Nanobody substitutions at a helical site on bacteriohemerythrin

The target, bacteriohemerythrin from an uncultured Desulfovibrio species: MTPDDIQWVREYAVGVDSIDNAHRELFAIVRRLHIITEQEKRYQWVAEEGIKYLKRYALKHFEDEEAYMRAIRYPGLPGHLLQHEGFRTRVLPRVEGHLAAAGYSPDAIQRFLTILRLWITRHILVHDKNIRPEGADTDTAAESRAKHNTF

The starting binder, a nanobody (VHH): QLQLQESGPGLVKPSETLSLTCTVSGGSISAPYASWGWIRQPPGKGLEWIGHIYDSILAFYNPSLENRVTISVDTSKNQFSLKLSSVTAADTAVYYCARIVVNYEGRFYVDVRGQGTLVTVSS

Here is the predicted structure of the unmutated complex.
């Protein structure tokens, strides 16, 4: 996997400009941190500050996304909130704990960024793409993919 | 050559916990960026992804099962496991353990799969 493989793609589009712009920025931050970690002699210090920024950006984005879901009365809001709470209280601390235990080595930083990207990608595809106003129909595309060993 | 083998009880009572173990041979479960997981096929139905653990660090679960499923790794035994709580007849299926490849686009597929083990939920 190369930095060029770490990009927001059209399939991730939720259809809400503010959400899609925030997602694009999240992927851009992750990509820049991958590159910095591979190329900068002072990578650890720069990566530590960049990771703090990434965390703040992601958490703020979740707050904004929650506000949007409330504004449109999204019926799936309670389940979506559980996903965001799981990220804050379980996922992020666990992945950060492994990074810290590995002393922020280049490999540990790359693994941290990869896992966060995979979590964010899955969250977008499974949860964010379902965001819609009260009464709208739901998407069943994920169920169809499972029948072909692709999930 | 990597091989995966499921083990565990073939019969589970309703409301109890389904527990399976996958033994990995011909490779290390601790390989960086490796993903180990479980899929199942209920009778007469398609394959259903249950979940996988990425890099031995973070588990991802099918949202429909998330409240009932735990996947864990035992690196000392080169094994990973599935626990699915509060089972019903709907959980009767052939269960497969697998190495799962996750691409950069957020899709994943089964790379290597075990032979499968039938688990029946019945009184």
């Amino acid at each position: 996997m190369t930095p060029d493989d770490i990009q927001w793609v059209r399939e991730y589009a939720v259809g809400v400009d503010s959400i899609d712009n925030a997602h694009r920025e999240l992927f851009a931050i992750v990509r820049r941190l991958h590159i910095i970690t591979e190329q900068e002699k002072r990578y650890q210090w720069v990566a530590e500050e960049g990771i703090k920024y990434l965390k703040r950006y992601a958490l703020k984005h979740f707050e904004d996304e929650e506000a949007y879901m409330r504004a449109i009365r999204y019926p799936g809001l309670p389940g979506h909130l559980l996903q965001h709470e799981g990220f804050r209280t379980r996922v992020l601390p666990r992945v950060e704990g492994h990074l810290a235990a590995a002393g922020y080595s280049p490999d540990a930083i790359q693994r941290f960024l990869t896992i966060l990207r995979l979590w964010i990608t899955r969250h977008i595809l499974v949860h964010d793409k379902n965001i819609r106003p009260e009464g709208a129909d739901t998407d069943t595309a994920a169920e169809s993919r499972a029948k072909h060993n692709t999930f | 050559q990597l091989q995966l083998q499921e083990s565990g009880p073939g019969l589970v009572k309703p409301s109890e916990t389904l527990s399976l173990t996958c033994t990995v041979s011909g490779g290390s479960i601790s390989a960086p960026y490796a993903s180990w997981g479980w899929i199942r096929q209920p009778p007469g139905k398609g394959l259903e992804w249950i979940g996988h653990i990425y890099d031995s660090i973070l588990a991802f679960y099918n949202p429909s099962l998330e409240n009932r499923v735990t996947i864990s790794v035992d690196t000392s035994k080169n094994q990973f496991s599935l626990k699915l709580s509060s089972v019903t007849a709907a959980d009767t299926a052939v269960y497969y353990c697998a190495r799962i490849v996750v691409n950069y686009e957020g899709r994943f597929y089964v790379d290597v799969r075990g032979q499968g083990t039938l688990v029946t939920v019945s009184s």

The site was largely helical. The binder's CDR2 lay against a mostly nonpolar surface formed by target Val91, Thr114, Ile115, Leu118 and Trp119, bordered by target Arg94, His98, Arg111 and Arg122. CDR1 touched target Arg111, CDR3 reached target Asp5 and Tyr12, and both CDR3 and the framework met target Phe151.

Numbering is sequential along each chain and follows no antibody scheme. Each mutant was compared with the parent, meaning the best design up to that point. All structures and binding effects described here were predicted by computation, and none was measured in a laboratory.

1. Ile57Asn, in CDR2, ranked far lower than the parent. The isoleucine had rested against target His98 and Ile115, with a backbone hydrogen bond to target Arg94. The mutant could not be placed reliably, so it is only an inference that a polar amide suited this surface poorly.

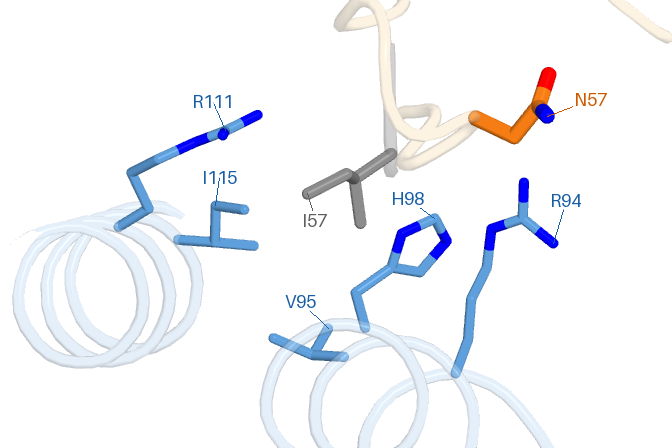
Ile57Asn overlaid on the parent's pose near target Arg94, His98 and Ile115, with the old side chain gray, the new one orange and target residues blue. Throughout, dashed lines are the polar contacts of just the one model drawn; the text counts only contacts that most of the models share.

2. Phe60Met, also in CDR2, was predicted to impair binding severely. The ring had covered target Leu118 and Trp119, and without it no dependable binding mode emerged. Methionine is nonpolar but flexible, which suggests that the shape of the ring mattered along with its hydrophobicity.

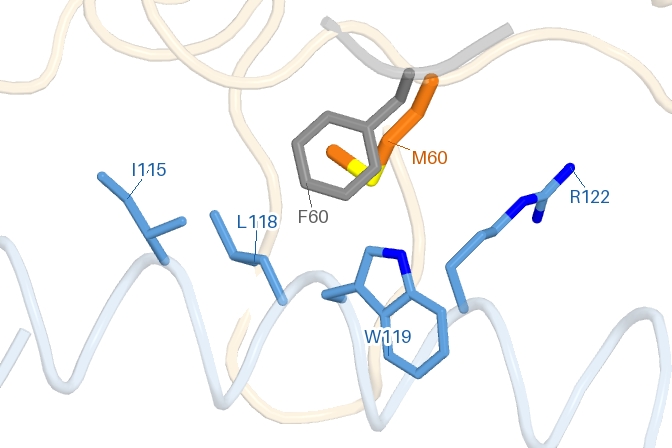
Phe60Met beside target Ile115, Leu118, Trp119 and Arg122.

3. With Phe108Leu in CDR3, the design ranked much lower. Phenylalanine had lain against target Arg122 and Phe151, whereas the mutant's position on the target was uncertain. An aromatic face can pair with both a guanidinium group and another ring, a role leucine probably could not fill.

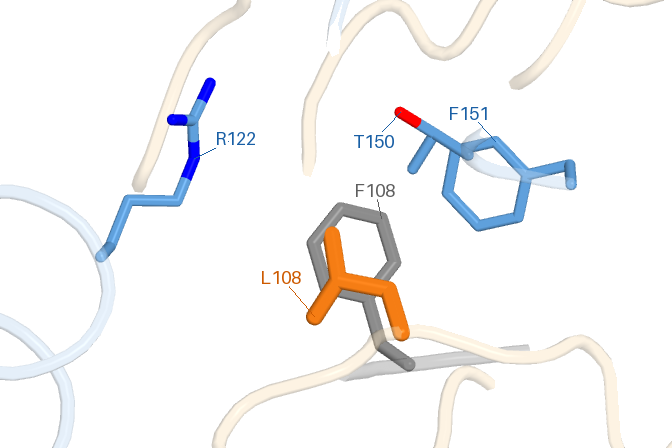
Phe108Leu with target Arg122, Thr150 and Phe151.

4. Ile57Trp brought a large predicted loss of binding. No trustworthy arrangement replaced the isoleucine's fit against target His98 and Ile115. Taken with the asparagine result, this suggested a position sensitive to shape as well as polarity.

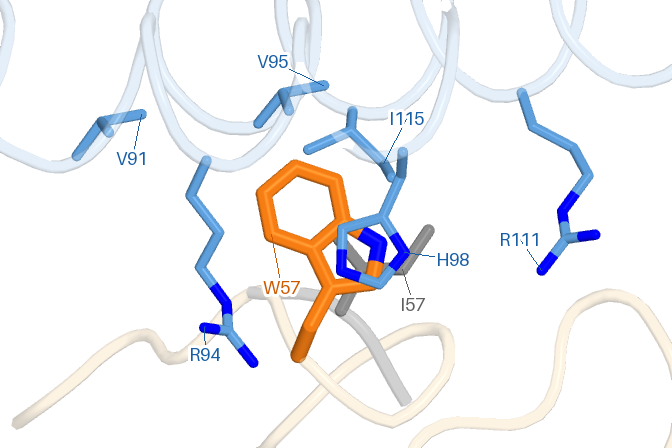
Ile57Trp overlaid on the parent's pose among target Val91, Arg94, Val95, His98 and Ile115.

5. Arg107Glu, a charge reversal in CDR3, left the ranking about unchanged, and the parent was retained. Arginine had only grazed target Phe151, and glutamate did the same to target Asn149, so neither appeared to contribute much. Elsewhere, binder Ile57 gained contact with target Val95, while binder Tyr104 reached target Met1 and lost its backbone hydrogen bond to target Tyr12.

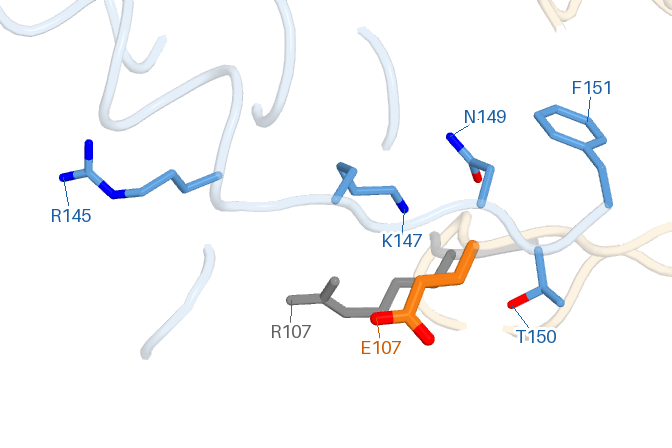
Arg107Glu near target Lys147, Asn149 and Phe151.

6. Tyr54Phe, in CDR2, ranked far higher and became the parent. Both rings sat against target Thr114, Ile115 and Leu118, and binder Tyr33 now also touched target Thr114. Since the ring kept its neighbours, the likely benefit was removal of the hydroxyl: burying a polar group without a hydrogen-bond partner is costly.

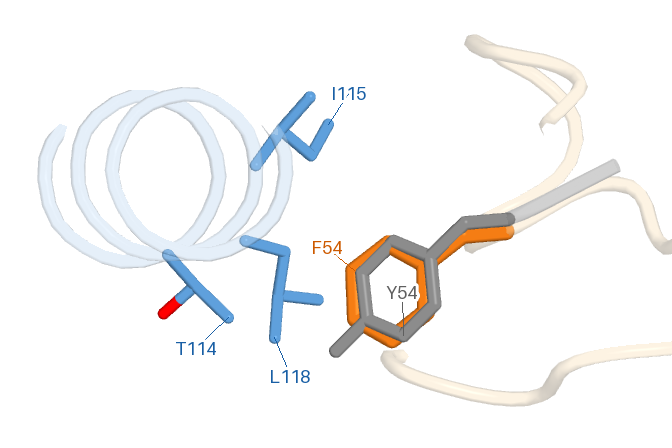
Tyr54Phe against target Thr114, Ile115 and Leu118.

7. Ile57Val, Val102Leu and Phe108Thr together were predicted to impair binding greatly. In the parent, binder Ile57 had met target His98 and Ile115, binder Val102 target Leu118, and binder Phe108 target Arg122 and Phe151. The mutant had no reliable placement. Loss of the ring at 108 echoed mutant 3, but the three effects could not be separated.

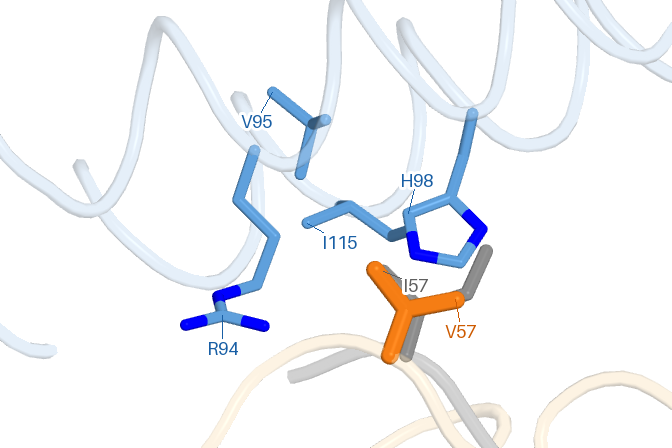
Ile57Val with target Arg94, Val95, His98 and Ile115.

8. Glu105Asn, in CDR3, was predicted to improve binding and was carried forward. Either residue made a backbone hydrogen bond to target Tyr12, while neighbouring binder Tyr104 lost its own bond to that residue and gained contact with target Met1. Removing a negative charge near the target's acidic N-terminal region may have helped, though the contacts did not establish a cause.

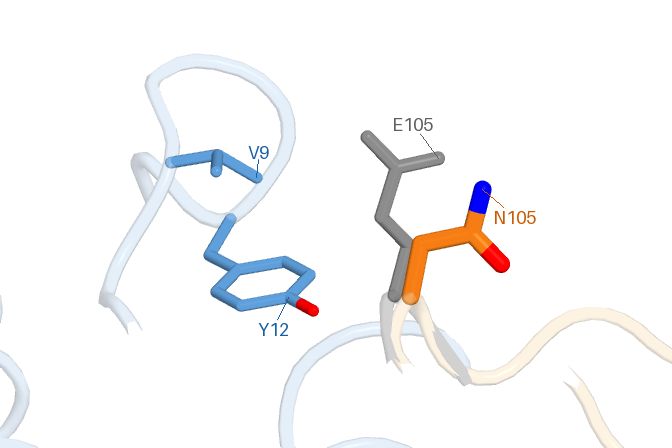
Glu105Asn beside target Val9 and Tyr12.

9. Tyr33Phe, in CDR1, ranked far below the parent. The ring still lay on target Arg111 and Thr114, and binder Leu47 even gained contact with target Phe151, so the contacts did not explain the drop. The same chemical change had opposite outcomes at binder positions 54 and 33, showing that each hydroxyl must be judged in its own setting.

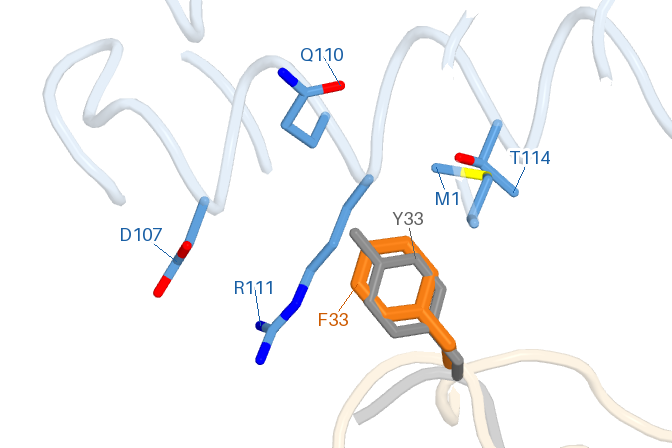
Tyr33Phe near target Asp107, Gln110, Arg111 and Thr114.

10. Combining Ile57Val, Phe60Leu and Asn105Gly lowered the ranking sharply. Valine preserved the isoleucine's contacts. Leucine, however, barely reached target Trp119 and Arg122, where phenylalanine had covered both along with target Leu118, and glycine lost the backbone hydrogen bond to target Tyr12. New contacts elsewhere, including a hydrogen bond from binder Glu66 to target Gln83, did not compensate. The lost ring was a plausible cause, given mutant 2, but was not isolated here.

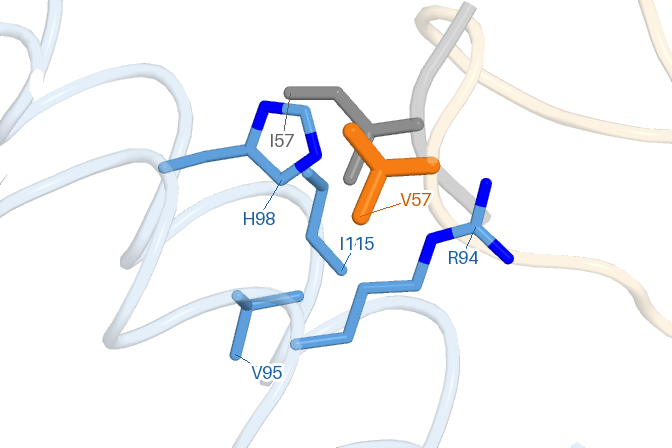
Ile57Val among target Arg94, Val95, His98 and Ile115.

11. The mutant carrying Pro32Lys, Ser56Gly and Asn105Arg ranked about level with the parent and was not adopted. Unlike proline, the CDR1 lysine engaged the target, forming a salt bridge with its Asp107 but also lying against its like-charged Arg111. Binder position 56 stayed marginal to target Arg94, and the new arginine gave up the backbone hydrogen bond to target Tyr12. Gains and losses may have cancelled.

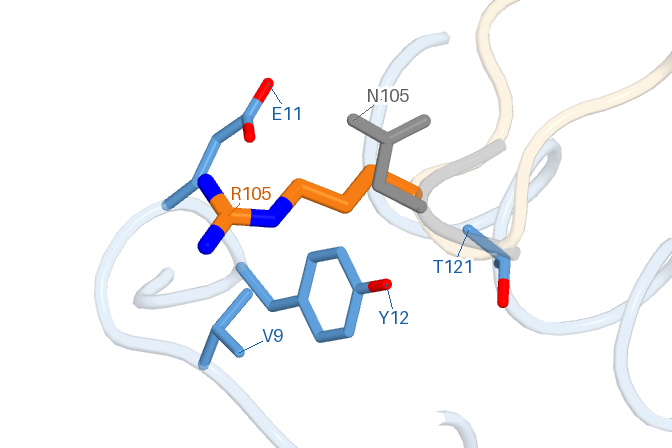
Asn105Arg near target Val9, Glu11, Tyr12 and Thr121.

12. Asn103Tyr, in CDR3, was predicted to impair binding markedly. Asparagine had only brushed target Met1 and Leu118, and tyrosine was similarly peripheral to target Arg117 and Leu118. Elsewhere, binder Trp49 lost contact with target Arg122 and binder Ile57 with target Val95, while contacts grew along the target's C-terminal loop. The larger side chain may have disturbed the fit indirectly.

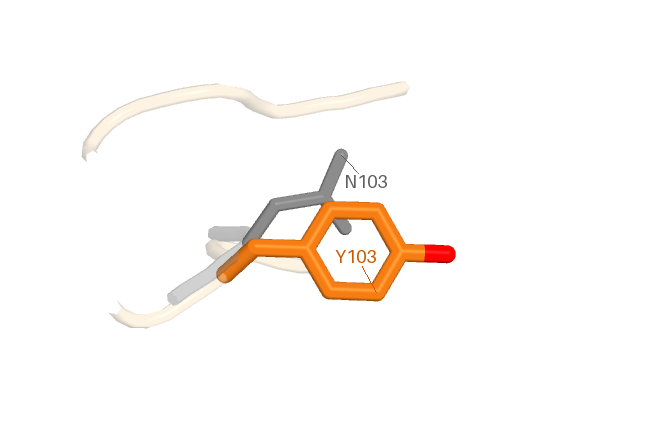
Asn103Tyr, with no target residue near enough to be drawn.

13. Ala34Ser, Gly106Ala and Arg107Asn jointly ranked higher, and all three entered the parent. Binder position 34, in CDR1, made no steady target contact before or after. In CDR3, alanine settled against target Thr121 and Arg122, where glycine had hardly touched the former. Asparagine gave up the salt bridge to target Glu11 that arginine made in this parent, and only skimmed target His148 and Asn149. Binder Phe108 gained packing and a backbone hydrogen bond with target Asn149, and binder Leu47 met target Phe151. Closer packing could explain the gain, but no single substitution could be credited.

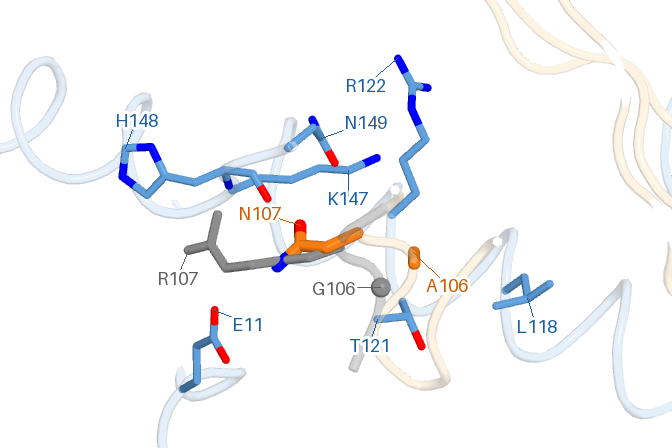
Gly106Ala and Arg107Asn with target Glu11, Thr121, Arg122, His148 and Asn149.

14. Ala106Glu ranked lower. Glutamate stayed against target Arg122 and formed salt bridges with it and target Lys147, but lost the alanine's contact with target Thr121. The new charge pairs perhaps failed to repay the cost of desolvating and ordering a longer side chain.

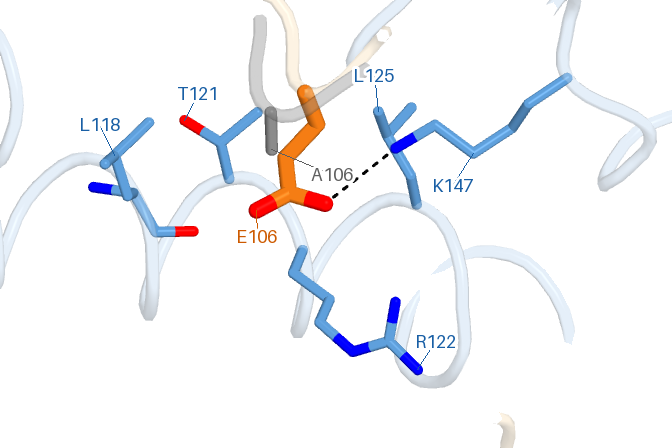
Ala106Glu near target Thr121, Arg122 and Lys147.

15. Tyr33Ala was predicted to impair binding. Tyrosine had leaned on target Arg111 and Thr114, whereas alanine made no lasting contact. Lost packing could not be the whole account of this position, because phenylalanine had kept that packing and still fallen far below its own parent.

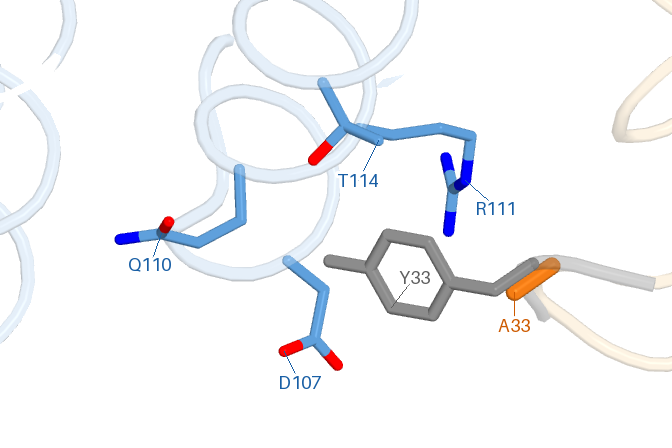
Tyr33Ala with target Asp107, Gln110, Arg111 and Thr114.

16. Tyr109Arg, in CDR3, made no appreciable difference to the ranking, so tyrosine stayed. Both residues lay against target Thr150, a contact that apparently did not require a ring.

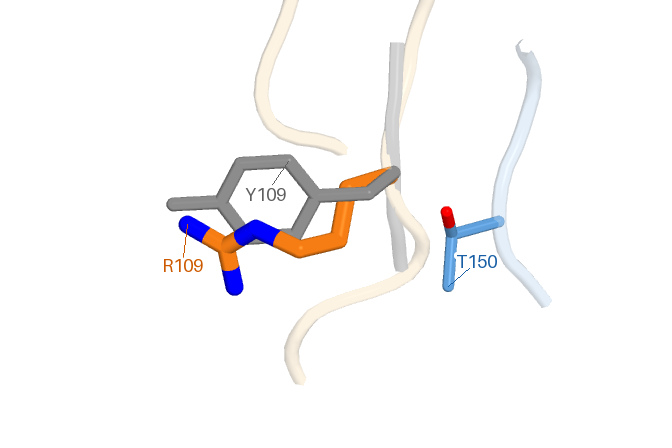
Tyr109Arg beside target Thr150.

17. With Tyr61Asn, Tyr104Ile and Asn105His, predicted binding was about the same, and the parent stood. Backbone hydrogen bonds persisted from binder position 61 to target Arg122 and from binder position 104 to target Arg117. Isoleucine kept the contacts with target Met1 and Asp5 and added packing on target Ile6 and Arg117. Histidine touched target Val9 and hydrogen-bonded to target Tyr12, against which asparagine had rested. Backbone bonds can survive a change of side chain, which may partly explain the tolerance.

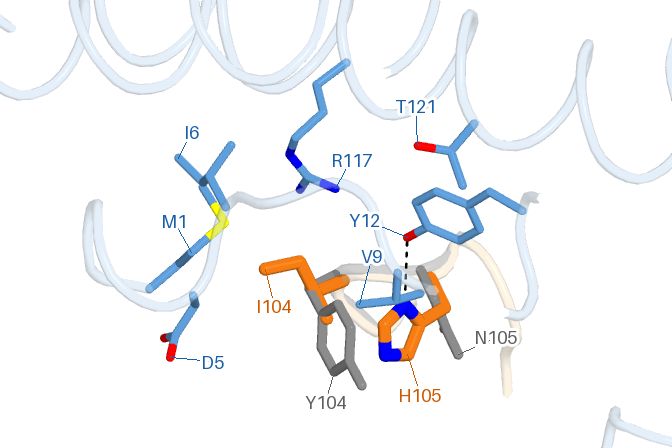
Tyr104Ile and Asn105His among target Met1, Asp5, Ile6, Val9, Tyr12 and Arg117.

18. Val102Tyr, in CDR3, ranked far lower. Tyrosine touched target Leu118 as valine had, but binder Ile57 lost contact with target Val95, and backbone hydrogen bonds from binder Phe108 and Val110 to target Asn149 and Thr150, respectively, disappeared. Binder Asn105 regained a backbone bond to target Tyr12. The bulky ring probably displaced the surrounding interface.

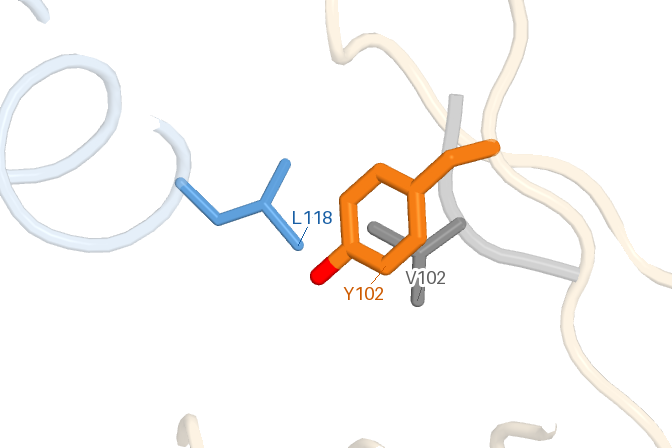
Val102Tyr beside target Leu118.

The best design overall was mutant 13, which carried Ala34Ser, Tyr54Phe, Glu105Asn, Gly106Ala and Arg107Asn. It ranked far higher than the start, and its interface was predicted with confidence.

Its sequence: QLQLQESGPGLVKPSETLSLTCTVSGGSISAPYSSWGWIRQPPGKGLEWIGHIFDSILAFYNPSLENRVTISVDTSKNQFSLKLSSVTAADTAVYYCARIVVNYNANFYVDVRGQGTLVTVSS

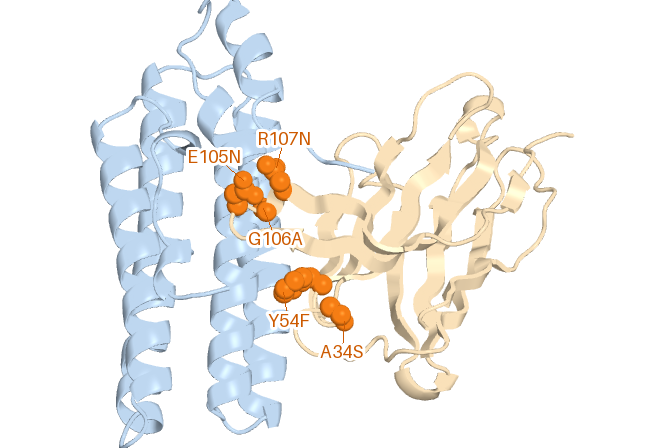
The whole final complex, with the target pale blue, the binder pale orange and side chains that differ from the start as orange spheres.

Against this target, the predictions favored a nonpolar CDR2 fitted to the helical surface around target Ile115, Leu118 and Trp119. Binder Phe54, Ile57, Leu58 and Phe60 carried this contact, with binder Asp55 forming a salt bridge to target Arg111. Phenylalanine was strongly preferred to tyrosine at 54, whereas binder position 33 fared best with tyrosine, hydroxyl included.

In CDR3, the predictions favored a compact valine at 102 and an aromatic ring at 108, which joined framework Ile39, Leu47 and Trp49 around target Phe151. Asparagine was preferred to glutamate at binder position 105, and alanine to glutamate at 106. Binder positions 107 and 109 tolerated change, as did 61 and 104 within a combined mutant. The changes to avoid, by these predictions, were replacing binder Ile57 or Tyr33, removing the rings at 60 or 108, and placing a bulky ring at 102 or 103.